The target was a tRNA (guanine(46)-N(7))-methyltransferase from an Actinomycetes bacterium, possibly a single domain of the enzyme. Its site comprised a helix face, the loop that follows it and neighboring strand residues. The binder was a nanobody that met this surface with CDR2 and CDR3.

Target sequence: MAVASLDEVWIFFPDPWPKQREQSRRLLRPEVVAQLAEVLKPGGCIRLATDIEDYWRKSADIIASSGFFAAPTVGRPEWRIETVFEKRGNAAGLPAVDMSFERL

Starting nanobody: QVQLVESGGGSVQAGGSLRLSCAASGTISDIAIMGWFRQAPGKEREGVAALIVEVEFPYYADSVKGRFTVSLDNAKNTVYLQMNSLKPEDTALYYCAANKYDTKHLLRPEAYDYWGQGTQVTVSA

The two are predicted to dock like this:
């Protein structure tokens, strides 16, 4: 994939139940963040949405520490439609978090 | 209107620790971000740390990563800045700031509409 060819990367509701080996493949690891930074245009972004707190905290820390992205903003964009499962999670006190990280 | 009051400043020797507090009052239900800034004599005010309040996500300037920690006590409407391993170059007037809208520029003073009066931190060699 060509350098600086993408406007956005979307990571919505990744699988929450990894075995140990599967867990390492699903985490947004530093080398993956660097690859995303390489293919994203400056001013492009990573959009993350999940209801798994451990996942988004670790992912956000890795992205924010990479040097390639600005600080995150939080909020669900209007065009990202809330799912039935997401509505159930909100009612049960397990809300989804939407974050956006701009490529510097 | 939002009012911010800092406390906890003081003098310490290099290697020491201080904890700053920022108590918020007024119409605070809409605060999206809170930040800590500092200004040394003759220098521009600079962002030190910030917190995205909704999700309690901390963000730090490179110069303080690993040494400073921001945290929130929702029950007291108070944000803290724990400062460890202090250096003489950390000497400054420290300000708490808040804004009702989020931004990707968490460490820029222009992102914040509400400011405290500041509390002095002095770190001696």
């Amino acid at each position: 994939m060509a350098v600086a060819s993408l406007d956005e990367v979307w990571i919505f509701f990744p699988d929450p139940w990894p075995k140990q080996r599967e867990q390492s493949r699903r985490l947004l690891r530093p080398e993956v963040v660097a690859q995303l930074a390489e293919v994203l245009k400056p001013g492009g972004c990573i959009r993350l949405a999940t209801d798994i707190e451990d996942y988004w905290r670790k992912s956000a820390d890795i992205i924010a520490s990479s040097g390639f992205f600005a600080a995150p903003t939080v909020g669900r964009p209007e065009w990202r439609i809330e799912t039935v499962f997401e509505k159930r999670g909100n009612a049960a006190g397990l809300p989804a978090v939407d974050m956006s990280f701009e490529r510097l | 209107q939002v009012q911010l009051v800092e406390s906890g400043g003081g003098s310490v020797q290099a290697g020491g620790s201080l904890r700053l507090s920022c108590a918020a009052s007024g119409t605070i239900s809409d605060i999206a971000i809170m930040g800590w800034f500092r200004q040394a004599p003759g220098k521009e005010r600079e962002g030190v740390a910030a917190l995205i309040v909704e999700v309690e996500f901390p963000y730090y300037a490179d110069s303080v990563k690993g040494r400073f920690t921001v945290s929130l006590d929702n029950a007291k409407n108070t944000v803290y800045l724990q400062m460890n391993s202090l250096k003489p170059e950390d000497t400054a007037l420290y300000y708490c700031a808040a804004n009702k809208y989020d931004t990707k520029h968490l460490l820029r003073p222009e992102a914040y509409d509400y400011w405290g009066q500041g509390t002095q931190v002095t770190v001696s060699a």

Residues are numbered sequentially along each chain, not by an antibody scheme. On the target, the helix supplied Trp56, Arg57, Ala60, Asp61, Ala64 and Ser65, the loop ran from Ala70 to Val74, and the strand residues were Val97, Met99 and Glu102. All structures and outcomes here were computed, and none came from an assay. Every swap was in the nanobody, and each variant was built on and compared with the running best, initially the starting design.

The first variant, Tyr59Lys, replaced a CDR2 ring that rested on target Ala64 and Ala71. The predicted loss was large. No reliable binding arrangement emerged, perhaps because a flexible, charged chain covers these small nonpolar residues poorly.

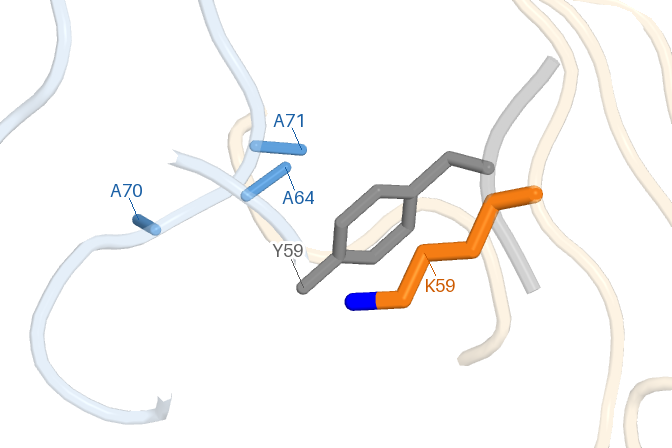
Tyr59Lys beside target Ala64, Ala70 and Ala71, with the old side chain gray, the new one orange and target residues blue. Here and below, any dashes link polar atoms that lie close in one sampled model; a bond that most other predictions lack is treated as absent in the text.

Asp102Glu lengthened a CDR3 side chain that hydrogen bonded to the backbone of target Val74. The swap was predicted to be tolerated, and the running best was unchanged. Glutamate kept the bond and also leaned on Val74, which suggested room for a longer polar residue.

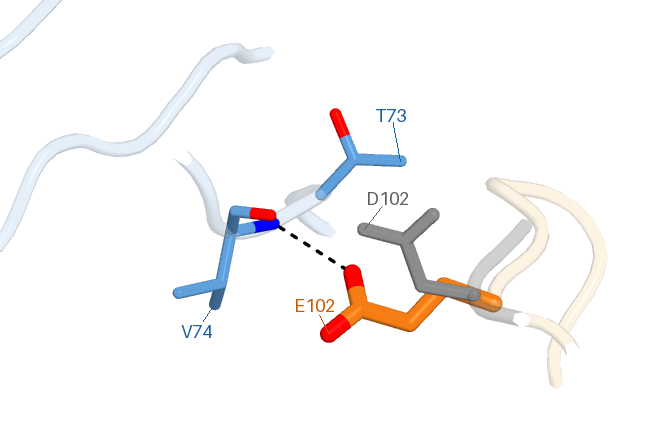
Asp102Glu with target Thr73 and Val74.

Phe57Tyr added a hydroxyl to a CDR2 ring lying against target Ala60, Asp61, Pro72 and Met99. This variant was expected to be a stronger binder and became the running best. The tyrosine packed against target Trp56, Ala60 and Pro72, and hydrogen bonded to the Asp61 side chain and the backbone of Ala60 and Asp61. Binder Tyr59 meanwhile traded target Ala64 for Pro72. The hydroxyl probably helped by anchoring the ring to polar groups on the helix.

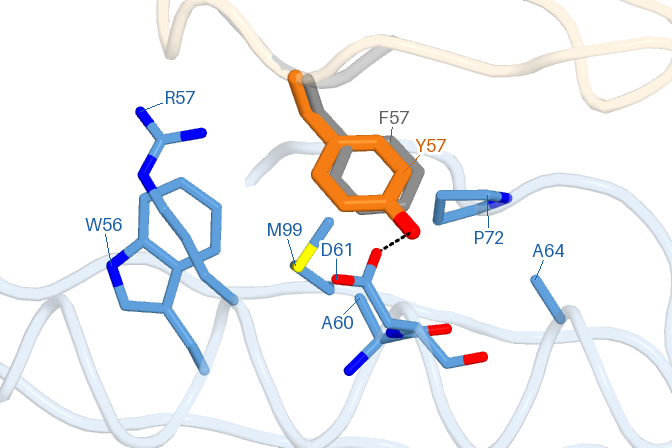
Phe57Tyr among target Trp56, Arg57, Ala60, Asp61, Ala64, Pro72 and Met99.

Glu56Asp and Asp102Ile came together. Binder Glu56 had a backbone hydrogen bond with target Arg57, while Asp102 now touched target Thr73 as well as bonding to Val74. The pair was predicted to be damaging. Asp56 preserved its backbone bond, whereas Ile102 only packed against Val74, and binder Ile52 and Tyr57 lost touch with target Val74 and Pro72, respectively. The missing hydrogen bond at position 102 was a plausible cause, although neither swap was tested alone.

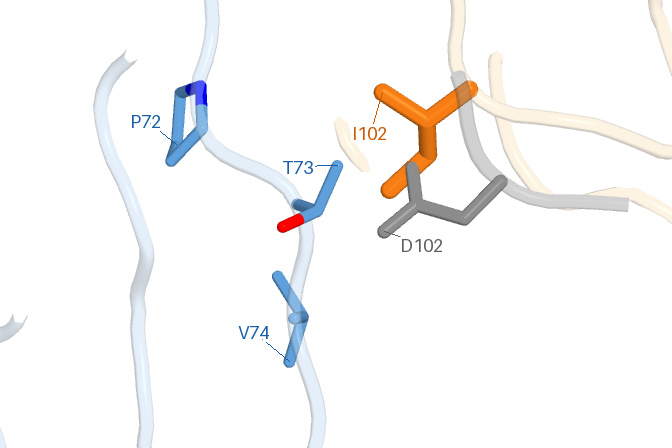
Asp102Ile beside target Pro72, Thr73 and Val74.

Ile52Trp enlarged a CDR2 residue seated on target Pro72 and Val74. The swap was expected to hurt. Tryptophan reached target Val74, Val97 and Met99, but the nanobody shifted. Despite new contacts elsewhere, binder Val55 left target Val74 and Val97, and Tyr57 lost its bond to target Ala60. The bulky ring seemed to displace neighbors that already fitted.

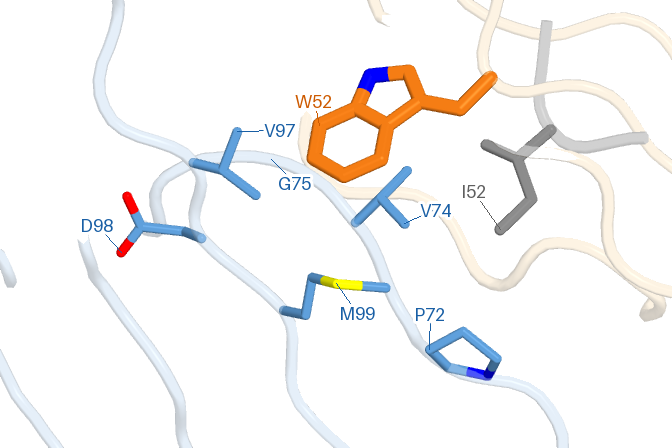
Ile52Trp with target Pro72, Val74, Gly75, Val97, Asp98 and Met99.

In CDR3, Lys104Pro replaced a side chain that packed against target Glu102 and formed a salt bridge with it. Predicted binding stayed about level, and the swap was not kept. Proline touched target Thr73 instead. The salt bridge apparently contributed little, as is common for charge pairs open to water.

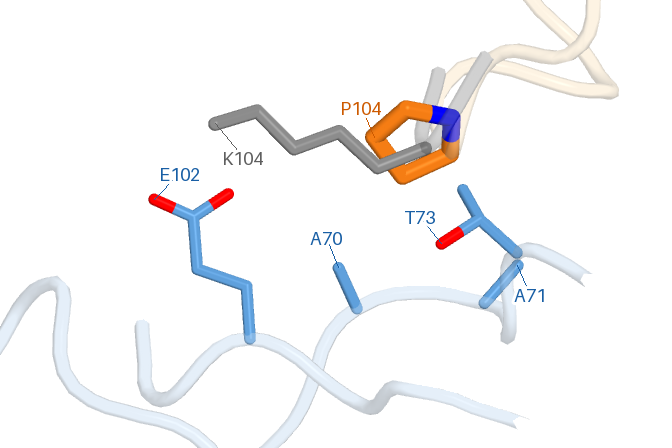
Lys104Pro near target Ala70, Ala71, Thr73 and Glu102.

The next variant combined Val55Trp with Leu106Ile. In CDR2, Val55 nestled among target Trp56, Val74 and Val97 and made a backbone hydrogen bond with Arg57, while Leu106 in CDR3 rested on target Ala71. The result was expected to be a much weaker binder. It could not be placed on the target with confidence. Tryptophan may have overfilled the space around valine, though the altered branching at position 106 could also have contributed.

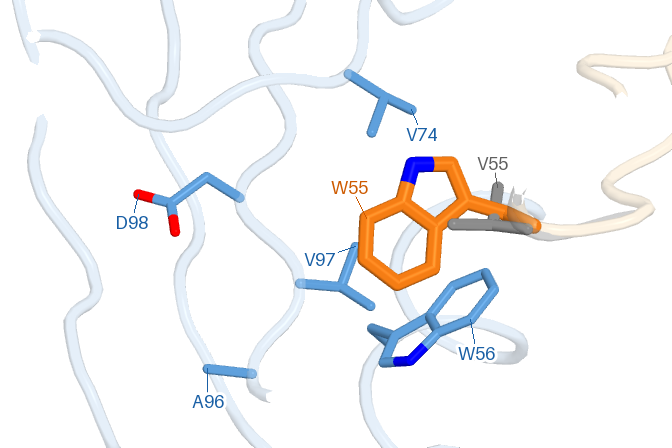
Val55Trp, laid onto the earlier design's pose, with target Trp56, Val74, Ala96, Val97 and Asp98.

Asp102Gln was paired with Glu110Ser, also in CDR3. Asp102 touched target Thr73 and bonded to the Val74 backbone, while Glu110 had no lasting target contact. The pair brought a predicted gain, and both swaps joined Phe57Tyr in the running best. Gln102 kept the hydrogen bond and packed against both Thr73 and Val74, while Ser110 stayed off the interface. Binder Tyr57 also picked up target Met99, and Tyr59 let go of Pro72. Since glutamate at position 102 had made no difference, length alone was an unlikely explanation. A neutral amide may have suited the loop better, but the credit could not be divided between the swaps.

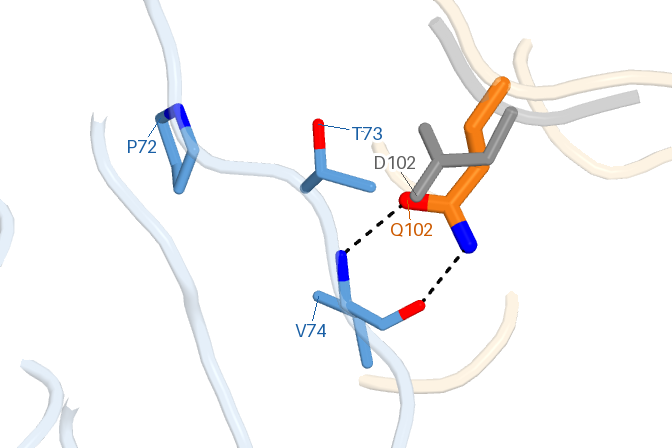
Asp102Gln against target Pro72, Thr73 and Val74.

Glu54Asp and Tyr57Trp both altered CDR2. Glu54 only grazed target Val74, whereas Tyr57 packed against target Trp56, Ala60, Pro72 and Met99 and hydrogen bonded to Asp61. Together they were expected to hurt. Asp54 remained peripheral. Trp57 retained a bond to Asp61 and reached Ala64, but gave up the Asp61 backbone, Trp56 and Met99, and binder Tyr59 lost target Ala71. These changes pointed to a poorer fit for the larger ring, without excluding an effect of Asp54.

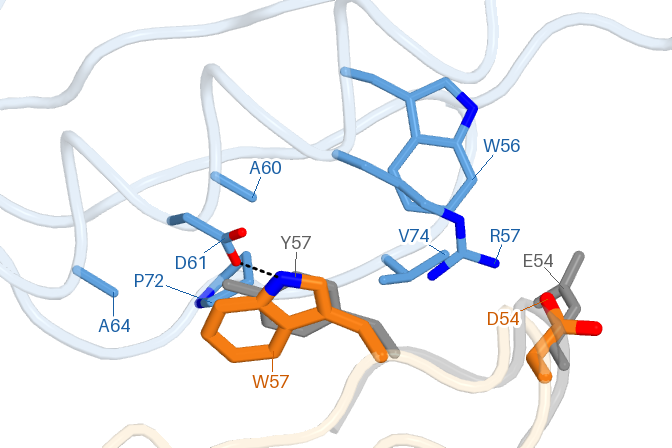
Tyr57Trp and Glu54Asp with target Trp56, Arg57, Ala60, Asp61, Ala64, Pro72 and Val74.

Ile52Phe put another aromatic residue in place of the isoleucine on target Pro72 and Val74. A predicted loss followed. Phenylalanine touched the same residues, but the contact with Pro72 passed from binder Tyr57 to Tyr59. As with tryptophan, extra bulk here may have unsettled the surrounding packing.

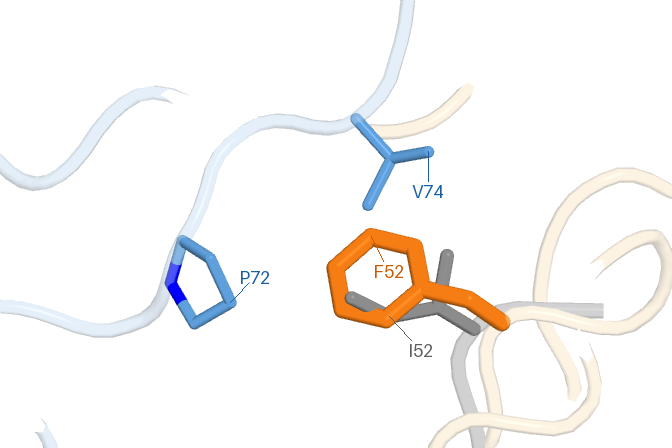
Ile52Phe beside target Pro72 and Val74.

Gln102Leu and Lys104Met exchanged polar CDR3 residues for hydrophobic ones. The glutamine lay along target Thr73 and Val74, bonded to the latter's backbone, and the lysine paired with target Glu102. The combination was predicted to be severely damaging. No dependable complex was obtained. Because the lysine had been replaceable by proline, suspicion fell mainly on leucine, whose side chain cannot hydrogen bond, although methionine was not cleared.

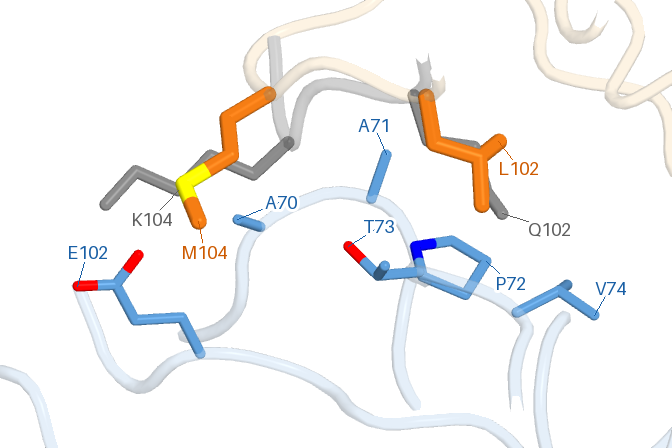
Lys104Met and Gln102Leu, laid onto the earlier design's pose, with target Ala70, Ala71, Pro72, Thr73, Val74 and Glu102.

Leu106Phe changed the CDR3 residue resting on target Ala71. The variant was expected to be a weaker binder. Phenylalanine still touched Ala71 and found no new partner, so the contacts did not explain the decline.

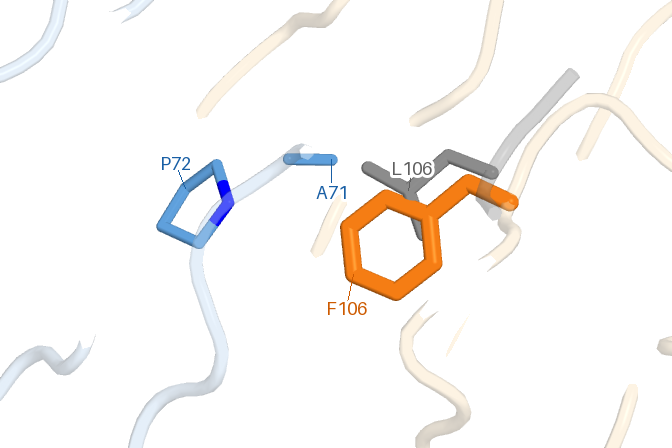
Leu106Phe with target Ala71 and Pro72.

Val55Ala was combined with Tyr59Arg. The valine sat among target Trp56, Val74 and Val97, and the tyrosine covered target Ala64 and Ala71. The prediction was a steep loss. The nanobody had no well-defined position on the target. Alanine may have underfilled the hydrophobic patch, and arginine echoed the earlier lysine by putting a charge against nonpolar residues. Either could have been responsible.

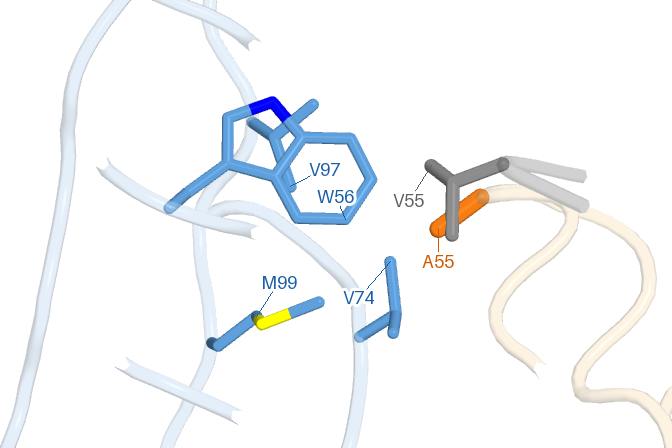
Val55Ala with target Trp56, Val74, Val97 and Met99.

Lys104Pro was tried again on the updated running best, where the lysine still formed its salt bridge with target Glu102. It was again predicted to be tolerated and was not carried forward. Proline only brushed target Ala70, Ala71, Thr73 and Glu102, and binder Tyr57 lost target Met99. This reinforced the inference that the salt bridge was dispensable.

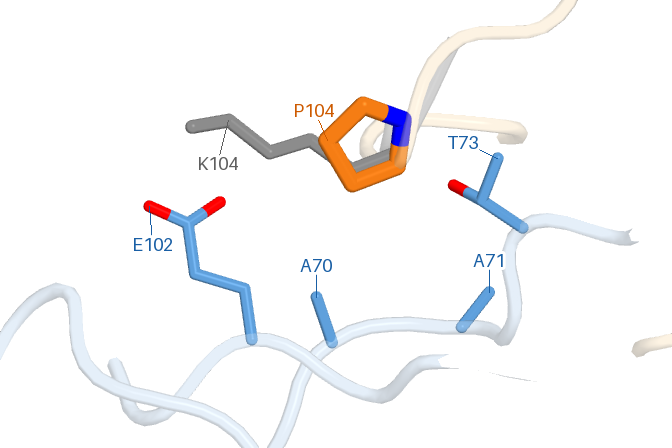
Lys104Pro alongside target Ala70, Ala71, Thr73 and Glu102.

Tyr57His shrank the ring that touched target Trp56, Ala60, Pro72 and Met99 and bonded to Asp61. The swap was expected to hurt badly. No trustworthy bound structure resulted. Being shorter and more polar, histidine probably could neither reproduce the nonpolar packing nor reach as far as the tyrosine hydroxyl.

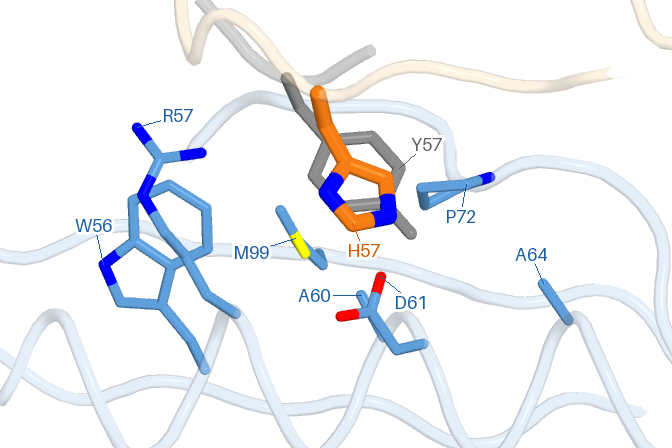
Tyr57His among target Trp56, Arg57, Ala60, Asp61, Ala64, Pro72 and Met99.

Thr103Ser removed a methyl group from a CDR3 residue with no consistent target contact. It was predicted to be advantageous and entered the running best. Serine came only into glancing contact with target Pro72 and Thr73, too little to account for the gain. An indirect effect on the shape of CDR3 was possible.

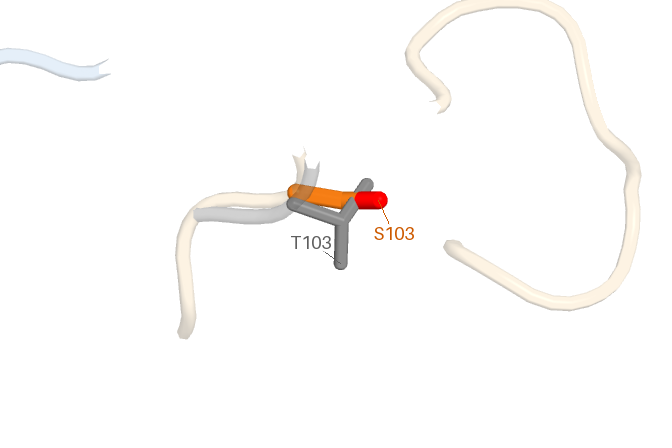
Thr103Ser, with no target residue close enough to be drawn.

The best design overall carried Phe57Tyr, Asp102Gln, Thr103Ser and Glu110Ser. It was expected to be a much stronger binder than the start, although its modelled interface was only moderately certain.

Final nanobody: QVQLVESGGGSVQAGGSLRLSCAASGTISDIAIMGWFRQAPGKEREGVAALIVEVEYPYYADSVKGRFTVSLDNAKNTVYLQMNSLKPEDTALYYCAANKYQSKHLLRPSAYDYWGQGTQVTVSA

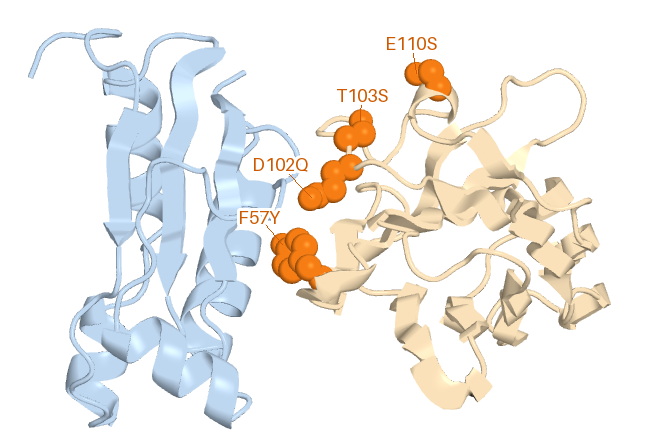
The whole final complex, with the target pale blue, the binder pale orange and side chains that differ from the start as orange spheres.

The predictions favored closely fitted nonpolar packing, secured by hydrogen bonds to the target's helix and loop. In CDR2, they preferred tyrosine at position 57, with its ring on target Trp56, Ala60, Pro72 and Met99 and its hydroxyl available to Asp61. They also favored keeping the compact, branched Ile52 and Val55 around target Val74, and Tyr59 over target Ala71. In CDR3, they favored a polar residue at position 102 that could bond to the target's Val74 backbone, with glutamine best in combination with Ser110. Serine was preferred at 103 and leucine at 106, while the salt bridge from Lys104 appeared optional. The predictions argued against aromatic bulk at 52 or 106, histidine at 57 and positive charge at 59. On the less certain evidence of paired swaps, they also disfavored resizing Val55, tryptophan at 57 and a purely hydrophobic side chain at 102.